A glycine, the one residue without a side chain, lay in a strand of the target site, among alanines and close to several aspartates. The target was a DUF2190 family protein from Candidatus Hydrogenedentes, and the binder was a nanobody.

Target sequence: MAYGDVGGAVTELVVTCRTPASGAVNIAAGDAVKLTGAYTVDNATADEDAVFGQALADADANNVAIPVKVRGICVFSYAGTAPTVDGVKGIVASATDGKVKTPASGNGQGVNVKVDTGAAQVHGSVVRKAIAGWT

Starting nanobody: EVQLVESGGGLVQPGGSLRLSCAASGFTIRFATMAWYRQAPGKGRELVAGILRNGDTEYADSVKGRFTISRDNAKNTLYLQMNSLRPEDTAVYYCAARRFDPEDGRYVTHWGQGTLVTVSS

Predicted complex (target, then binder):
Amino acid sequence: MAYGDVGGAVTELVVTCRTPASGAVNIAAGDAVKLTGAYTVDNATADEDAVFGQALADADANNVAIPVKVRGICVFSYAGTAPTVDGVKGIVASATDGKVKTPASGNGQGVNVKVDTGAAQVHGSVVRKAIAGWT
Amino acid sequence: EVQLVESGGGLVQPGGSLRLSCAASGFTIRFATMAWYRQAPGKGRELVAGILRNGDTEYADSVKGRFTISRDNAKNTLYLQMNSLRPEDTAVYYCAARRFDPEDGRYVTHWGQGTLVTVSS
Repeated sequence: MAYGDVGGAVTELVVTCRTPASGAVNIAAGDAVKLTGAYTVDNATADEDAVFGQALADADANNVAIPVKVRGICVFSYAGTAPTVDGVKGIVASATDGKVKTPASGNGQGVNVKVDTGAAQVHGSVVRKAIAGWT
Repeated sequence: EVQLVESGGGLVQPGGSLRLSCAASGFTIRFATMAWYRQAPGKGRELVAGILRNGDTEYADSVKGRFTISRDNAKNTLYLQMNSLRPEDTAVYYCAARRFDPEDGRYVTHWGQGTLVTVSS
């Protein structure tokens, strides 16, 4: 396993989710997705949406199964100013095409471990520490 | 296997028009960011036009107003309509697709082999 590789033995959790029962569905593999209901995901296209995980398949229909990576290091495309590797902020959804961005305030999801500005990509965990202030 | 096959290049006089096509196979272009690049002799490869999945387009300043990028999702084909061609548009034109590869967990860019456009009198 080389430094900076994505994946590896037992480093990921993939959950089978479904797309929404109604409305337009336009999810591409790699997109940041949000929860919209029980095991239901859609593109996280609203600015600052909380990211649940990363879609691992394309979907353009309602009520279909879609694999979502919810744990591990994900490689997201980002929009706007490059995120930073600061150990804290993570990412949130941007308004564009399933891309992510630095939260406007506070912390988003996960922790960024690498930023590739040439490719406009950020490597980071999709699972955020859910219990801020709990020690 | 992902493939991009360009066609429609050729010799054209200044002021003429050409329409380039890029037939894609091994993936559905609806789910990718698609673009045209060009490389003139002795120069680097440069972006000509791009189209995002939501249909938003961008153009290099040198071609804005003259070139139009479009796609036909049913035919899985990307197009570049080139109007008012100039000698400086002479280049090899490349189709490009950027998509997420779930097996590798990363975005990859796929390139076609290119099609030559020559604009000369």

No candidate was made or assayed; all structures and binding effects were computed. Numbering runs sequentially along each chain rather than by an antibody scheme. Each candidate was built on the incumbent, the best design so far, beginning with the starting nanobody.

Introducing F31Y+G105M was predicted to lower binding. In CDR1, Phe31 had rested against target Ile27, Ala28, Asp58, Ala59 and Asp60. Tyrosine kept only Ala28 and Asp58, and binder Arg30 lost its packing against Asp60. In CDR3, Gly105 had grazed target Val75, whereas methionine reached Leu56 and Lys69. Neither mutation could be blamed separately.

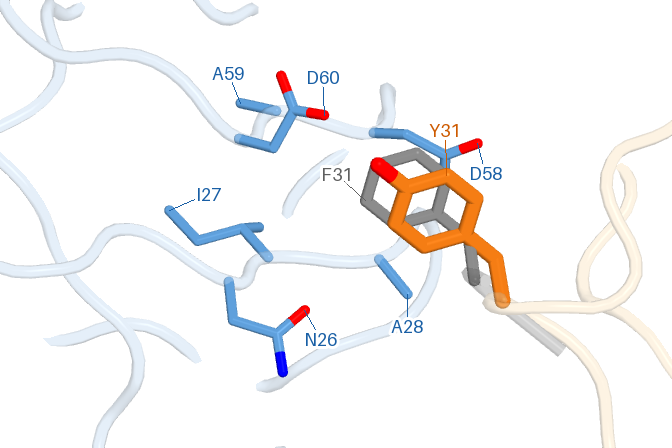
F31Y, with the old side chain gray and the new one orange, near target Ala28, Asp58 and Asp60 in blue. Dashes in these pictures mark polar contacts in a single prediction; the text follows the consensus of the predictions, so the two can differ.

For L52G, the predicted binding verdict was neutral, and the incumbent stayed. Neither residue at this CDR2 position touched the target consistently, which may explain the tolerance. Binder Arg30 no longer packed against target Asp60, nor binder Phe31 against target Ala59, at no evident cost.

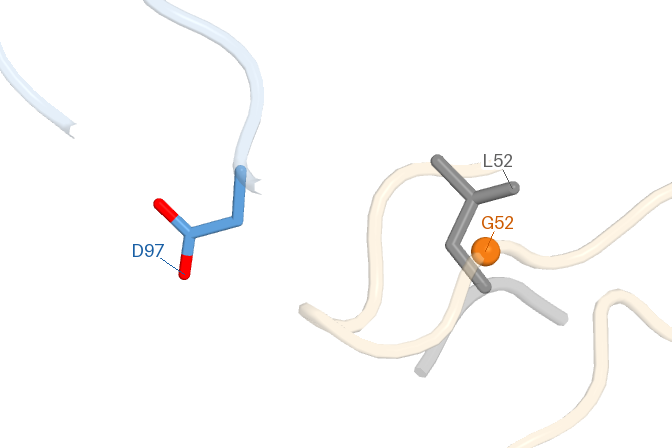
L52G beside target Asp97.

Judged against the incumbent, R30Q+F100V conferred greatly diminished predicted binding. Binder Arg30 had formed a salt bridge with target Asp60, while Phe100 in CDR3 had lain against target Ala29, Gly30 and Gln54. With both a charge and a ring removed, the nanobody could not be placed reliably.

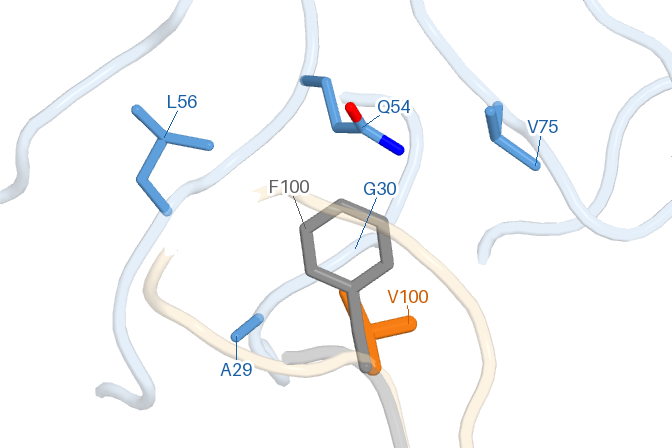
F100V, overlaid on the incumbent's pose, near target Ala29, Gly30 and Gln54.

The modelled consequence of P102M+G105I was weakened binding. Binder Pro102 had leaned on target Leu56, and Gly105 had only brushed the target. Proline and glycine both shape backbones, so replacing them may have disturbed CDR3, but the pose was too uncertain to tell.

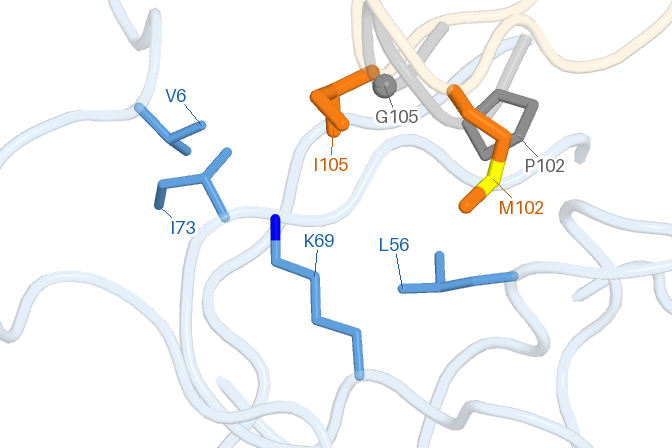
P102M+G105I near target Leu56, Lys69 and Ile73.

The computed outcome of R98Y for engagement of the target was essentially no change. Arg98 in CDR3 had hydrogen-bonded to the backbone of target Ala119, and tyrosine bonded to Gln121 instead. One polar contact apparently stood in for another, and the mutation was not kept.

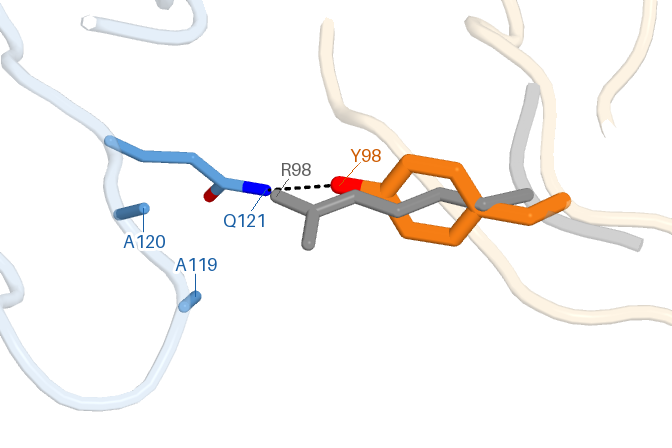
R98Y near target Ala119, Ala120 and Gln121.

Introducing Y107I was predicted to lower binding sharply. Tyr107 in CDR3 had hydrogen-bonded to the backbone of target Gly30 while pressing against Phe76, Ser77 and Gln121. Isoleucine gave no dependable pose, plausibly because it offered neither a broad ring nor a hydroxyl.

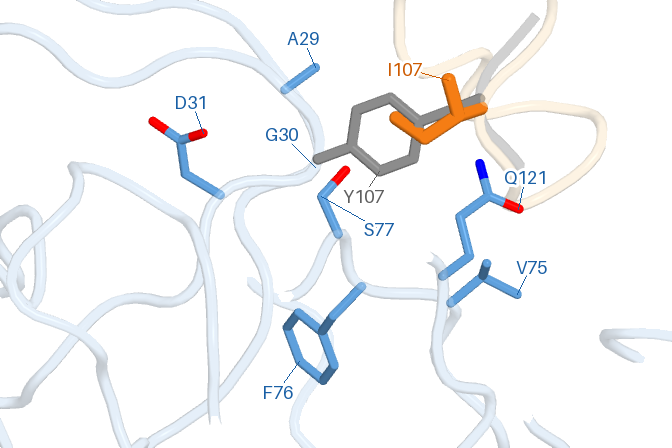
Y107I near target Gly30, Phe76, Ser77 and Gln121.

For R30Y+F100D, the predicted verdict was strongly unfavorable. The salt bridge to target Asp60 and the ring over target Gly30 were again removed together, and the binding geometry became uncertain. Aspartate also brought a charge to a spot that had held a nonpolar group.

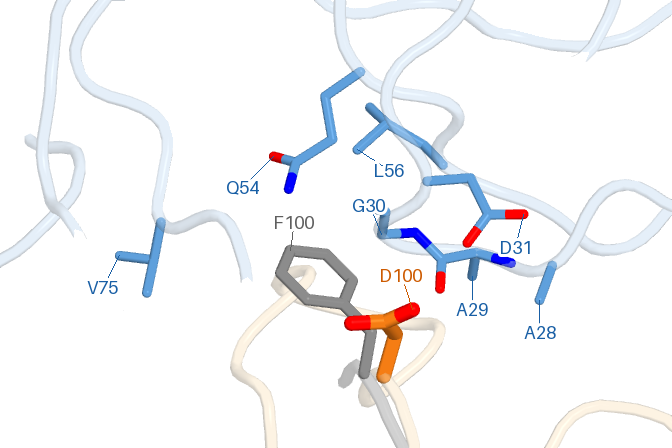
F100D, overlaid on the incumbent's pose, near target Gly30, Asp31 and Gln54.

Judged against the incumbent, F31L conferred little change in predicted binding and was not retained. Leucine kept target Ile27 and Asp58, gave up Ala28, Ala59 and Asp60, and added Asn26. Binder Arg30 lost its packing against target Asp60, but binder Arg53 gained a hydrogen bond to the target's Asn26 backbone, and binder Arg99 a salt bridge to target Asp58. Gains and losses seemed to balance.

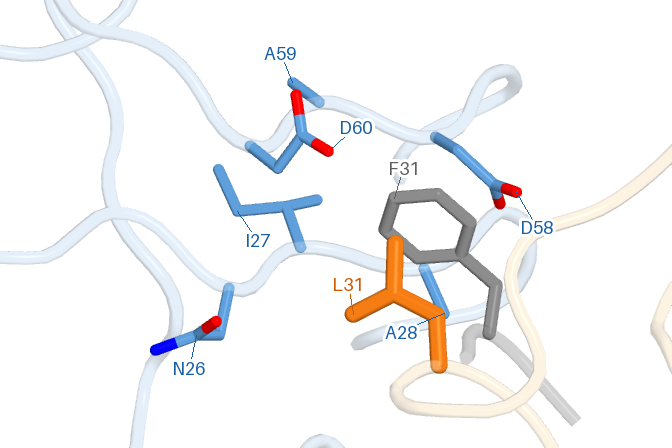
F31L near target Asn26, Ile27 and Asp58.

The modelled consequence of F100W was greatly weakened binding. Where phenylalanine had fitted against target Ala29, Gly30 and Gln54, tryptophan yielded no trustworthy pose. Being aromatic was apparently not enough, and the larger ring system may not have fitted.

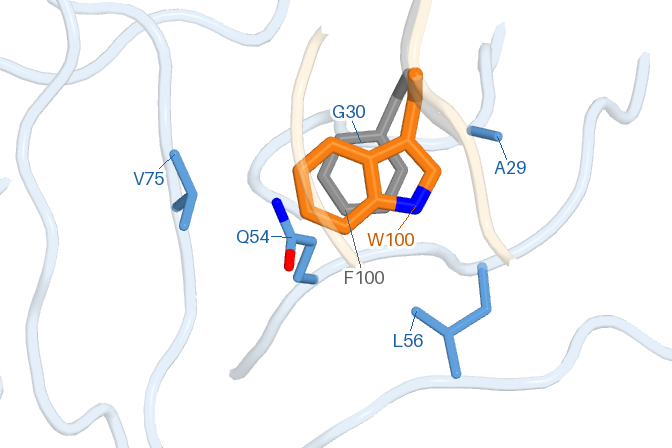
F100W near target Ala29, Gly30 and Gln54.

The computed outcome of F100T for engagement was a large loss. Small, polar threonine also left the placement unresolved. A glycine exposes flat backbone for a ring to cover, and threonine probably could not cover target Gly30 as phenylalanine had.

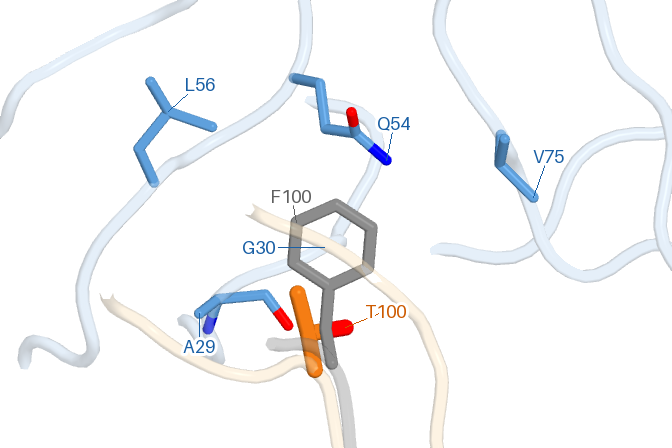
F100T, overlaid on the incumbent's pose, near target Ala29, Gly30 and Gln54.

Introducing F31R+R98Y was predicted to lower binding. Binder Arg31 formed salt bridges with target Asp58 and Asp60 but lost the ring's contacts with Ile27 and Ala59, and binder Arg30 stopped packing against Asp60. Binder Tyr98 preserved the hydrogen bond to the target's Ala119 backbone. Since R98Y alone had been neutral, F31R was the likelier cause, suggesting that salt bridges could not replace nonpolar packing here.

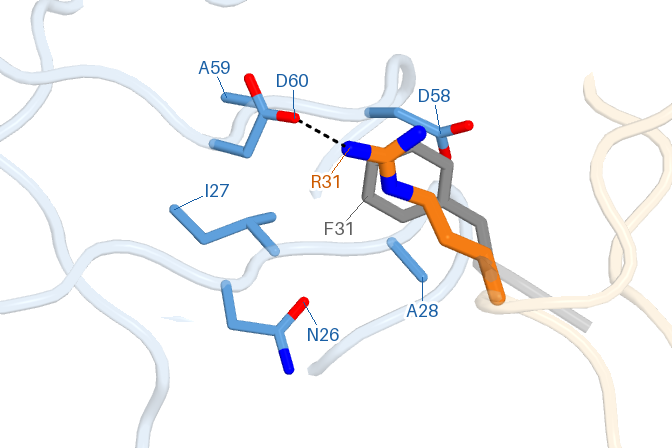
F31R near target Ile27, Asp58 and Asp60.

For T28R, the predicted verdict was favorable. Thr28 in CDR1 had made no lasting contact, whereas arginine formed a salt bridge with target Asp60. Its length probably let it reach this acidic loop without sacrificing existing packing. This candidate became the incumbent.

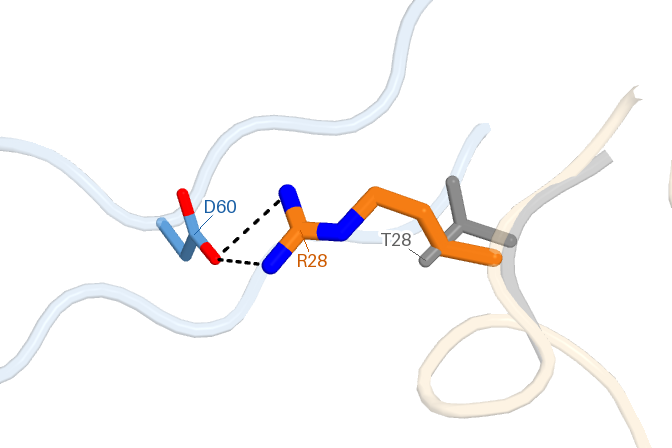
T28R beside target Asp60.

Judged against the new incumbent, F100D conferred greatly diminished predicted binding. The ring against target Ala29, Gly30 and Gln54 was gone, and no reliable pose emerged. Binder Arg30 was unchanged this time, so the aspartate alone sufficed for the loss.

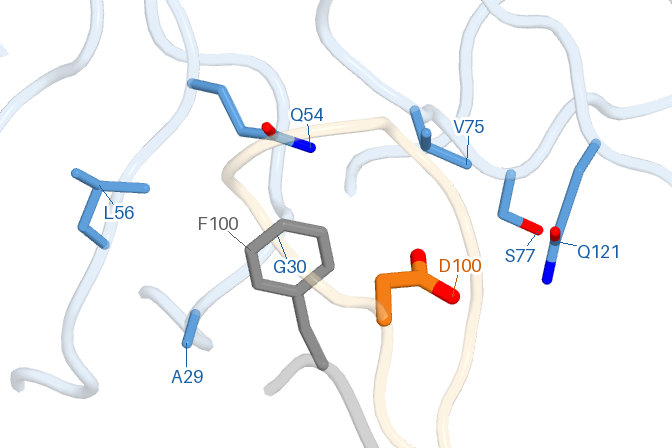
F100D, overlaid on the incumbent's pose, near target Ala29, Gly30 and Gln54.

The modelled consequence of N54R was preserved binding. Asn54 in CDR2 had scarcely reached target Asp97; arginine formed a salt bridge with it and lay against both it and Asn26. The added contacts brought no clear gain, perhaps because pairing exposed charges costs them hydration. The incumbent stayed.

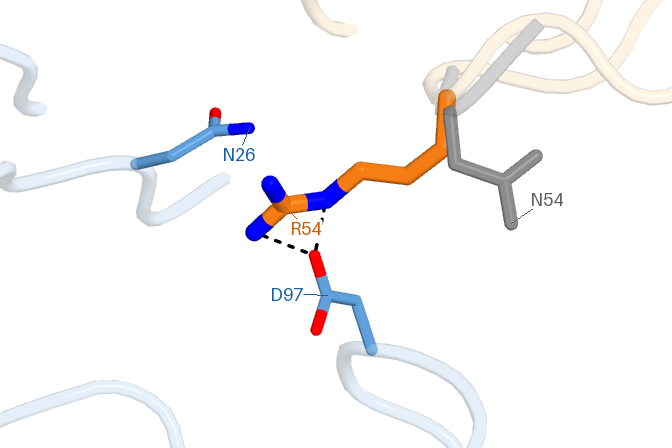
N54R near target Asn26 and Asp97.

The computed outcome of P102W for engagement was a loss. Tryptophan touched target Leu56 just as proline had, so the contacts did not explain the result, although excess bulk was a possibility.

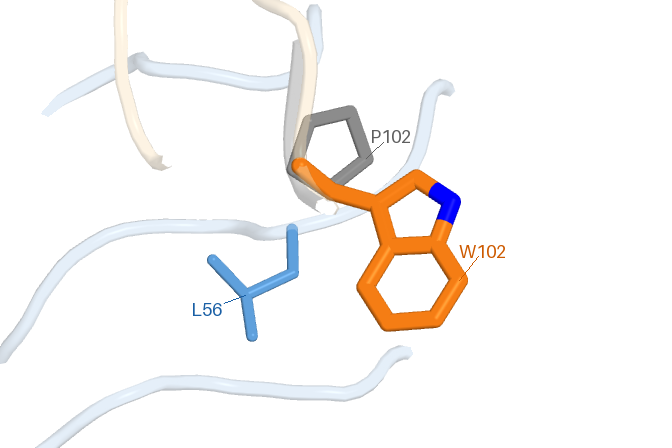
P102W beside target Leu56.

Introducing P102A was predicted to leave binding intact. Alanine also met target Leu56, suggesting that proline's rigid ring was dispensable. It did not displace the incumbent.

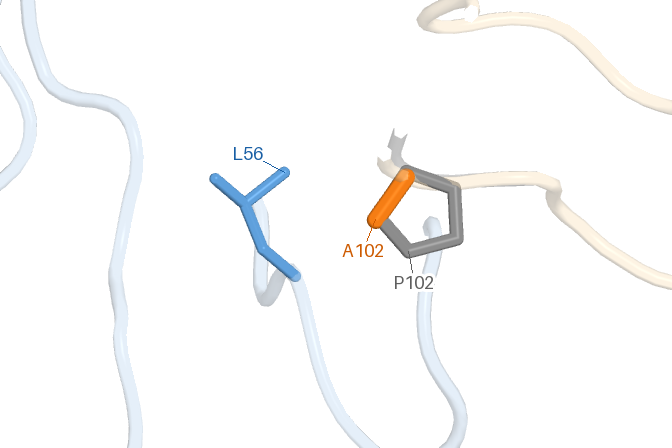
P102A beside target Leu56.

For T33E+N54R, the predicted verdict was favorable. Thr33 in CDR1 had lacked a stable partner, but glutamate formed a salt bridge with target Lys99, while binder Arg54 again paired with target Asp97. Binder Arg98 gained a hydrogen bond to target Ser77, though it also came near the like charge of Lys99. Because N54R alone had been neutral, T33E seemed to matter, either by itself or together with Arg54. Both mutations were carried forward.

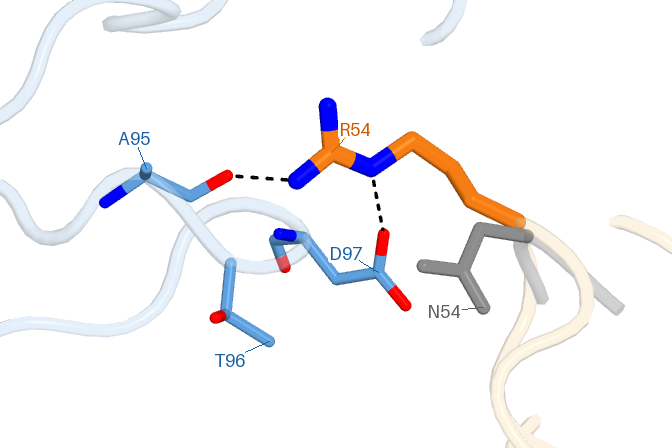
N54R near target Thr96 and Asp97.

Judged against that incumbent, P102V conferred improved predicted binding and was kept. Valine retained proline's contact with target Leu56. Elsewhere, binder Arg98 gained a hydrogen bond to the backbone of target Ala120, and binder Arg106 and Tyr107 settled against target Val75 and Gly30, respectively, while binder Arg30 lost its packing against target Asp60. A compact branched side chain may have seated CDR3 better than proline, tiny alanine or bulky tryptophan.

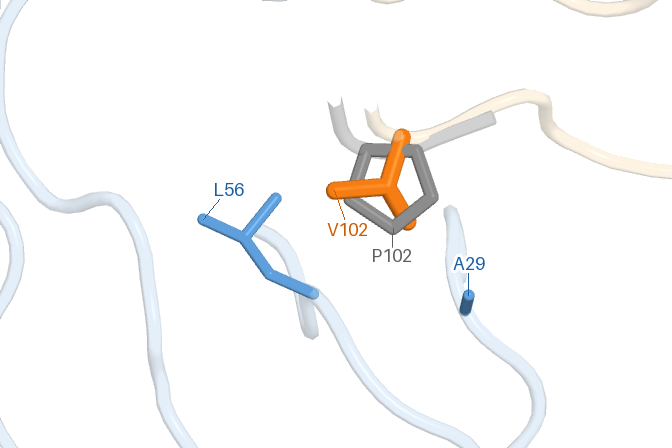
P102V near target Ala29 and Leu56.

The best design overall carried T28R+T33E+N54R+P102V. It was predicted to bind far better than the start, with a confidently modelled interface.

Final nanobody: EVQLVESGGGLVQPGGSLRLSCAASGFRIRFAEMAWYRQAPGKGRELVAGILRRGDTEYADSVKGRFTISRDNAKNTLYLQMNSLRPEDTAVYYCAARRFDVEDGRYVTHWGQGTLVTVSS

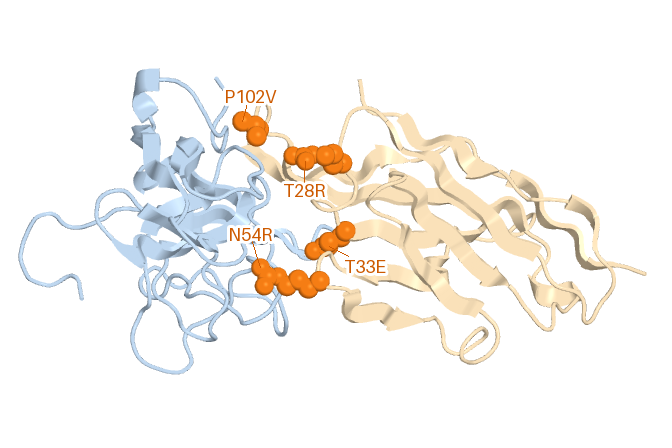
The whole final complex, with the target pale blue, the binder pale orange and the side chains that differ from the start as orange spheres.

The predictions favored a binder with two aromatic anchors around target Gly30: phenylalanine at position 100, also against target Ala29 and Gln54, and tyrosine at 107, bonded to the glycine's backbone. Nonpolar support came from phenylalanine or leucine at binder position 31, against target Ile27, and from valine at 102, against target Leu56. Position 98 accepted arginine or tyrosine, each supplying a hydrogen bond.

Around these, the models favored complementary charges: binder Arg28 and Arg30 facing target Asp60, Arg53 facing target Asp31, and the pair Glu33 and Arg54 facing target Lys99 and Asp97. They disfavored every replacement tried for either anchor, as well as tryptophan at 102. Less certainly, because these appeared only in double mutants, they also argued against tyrosine or arginine at 31, methionine at 102 and large side chains at 105.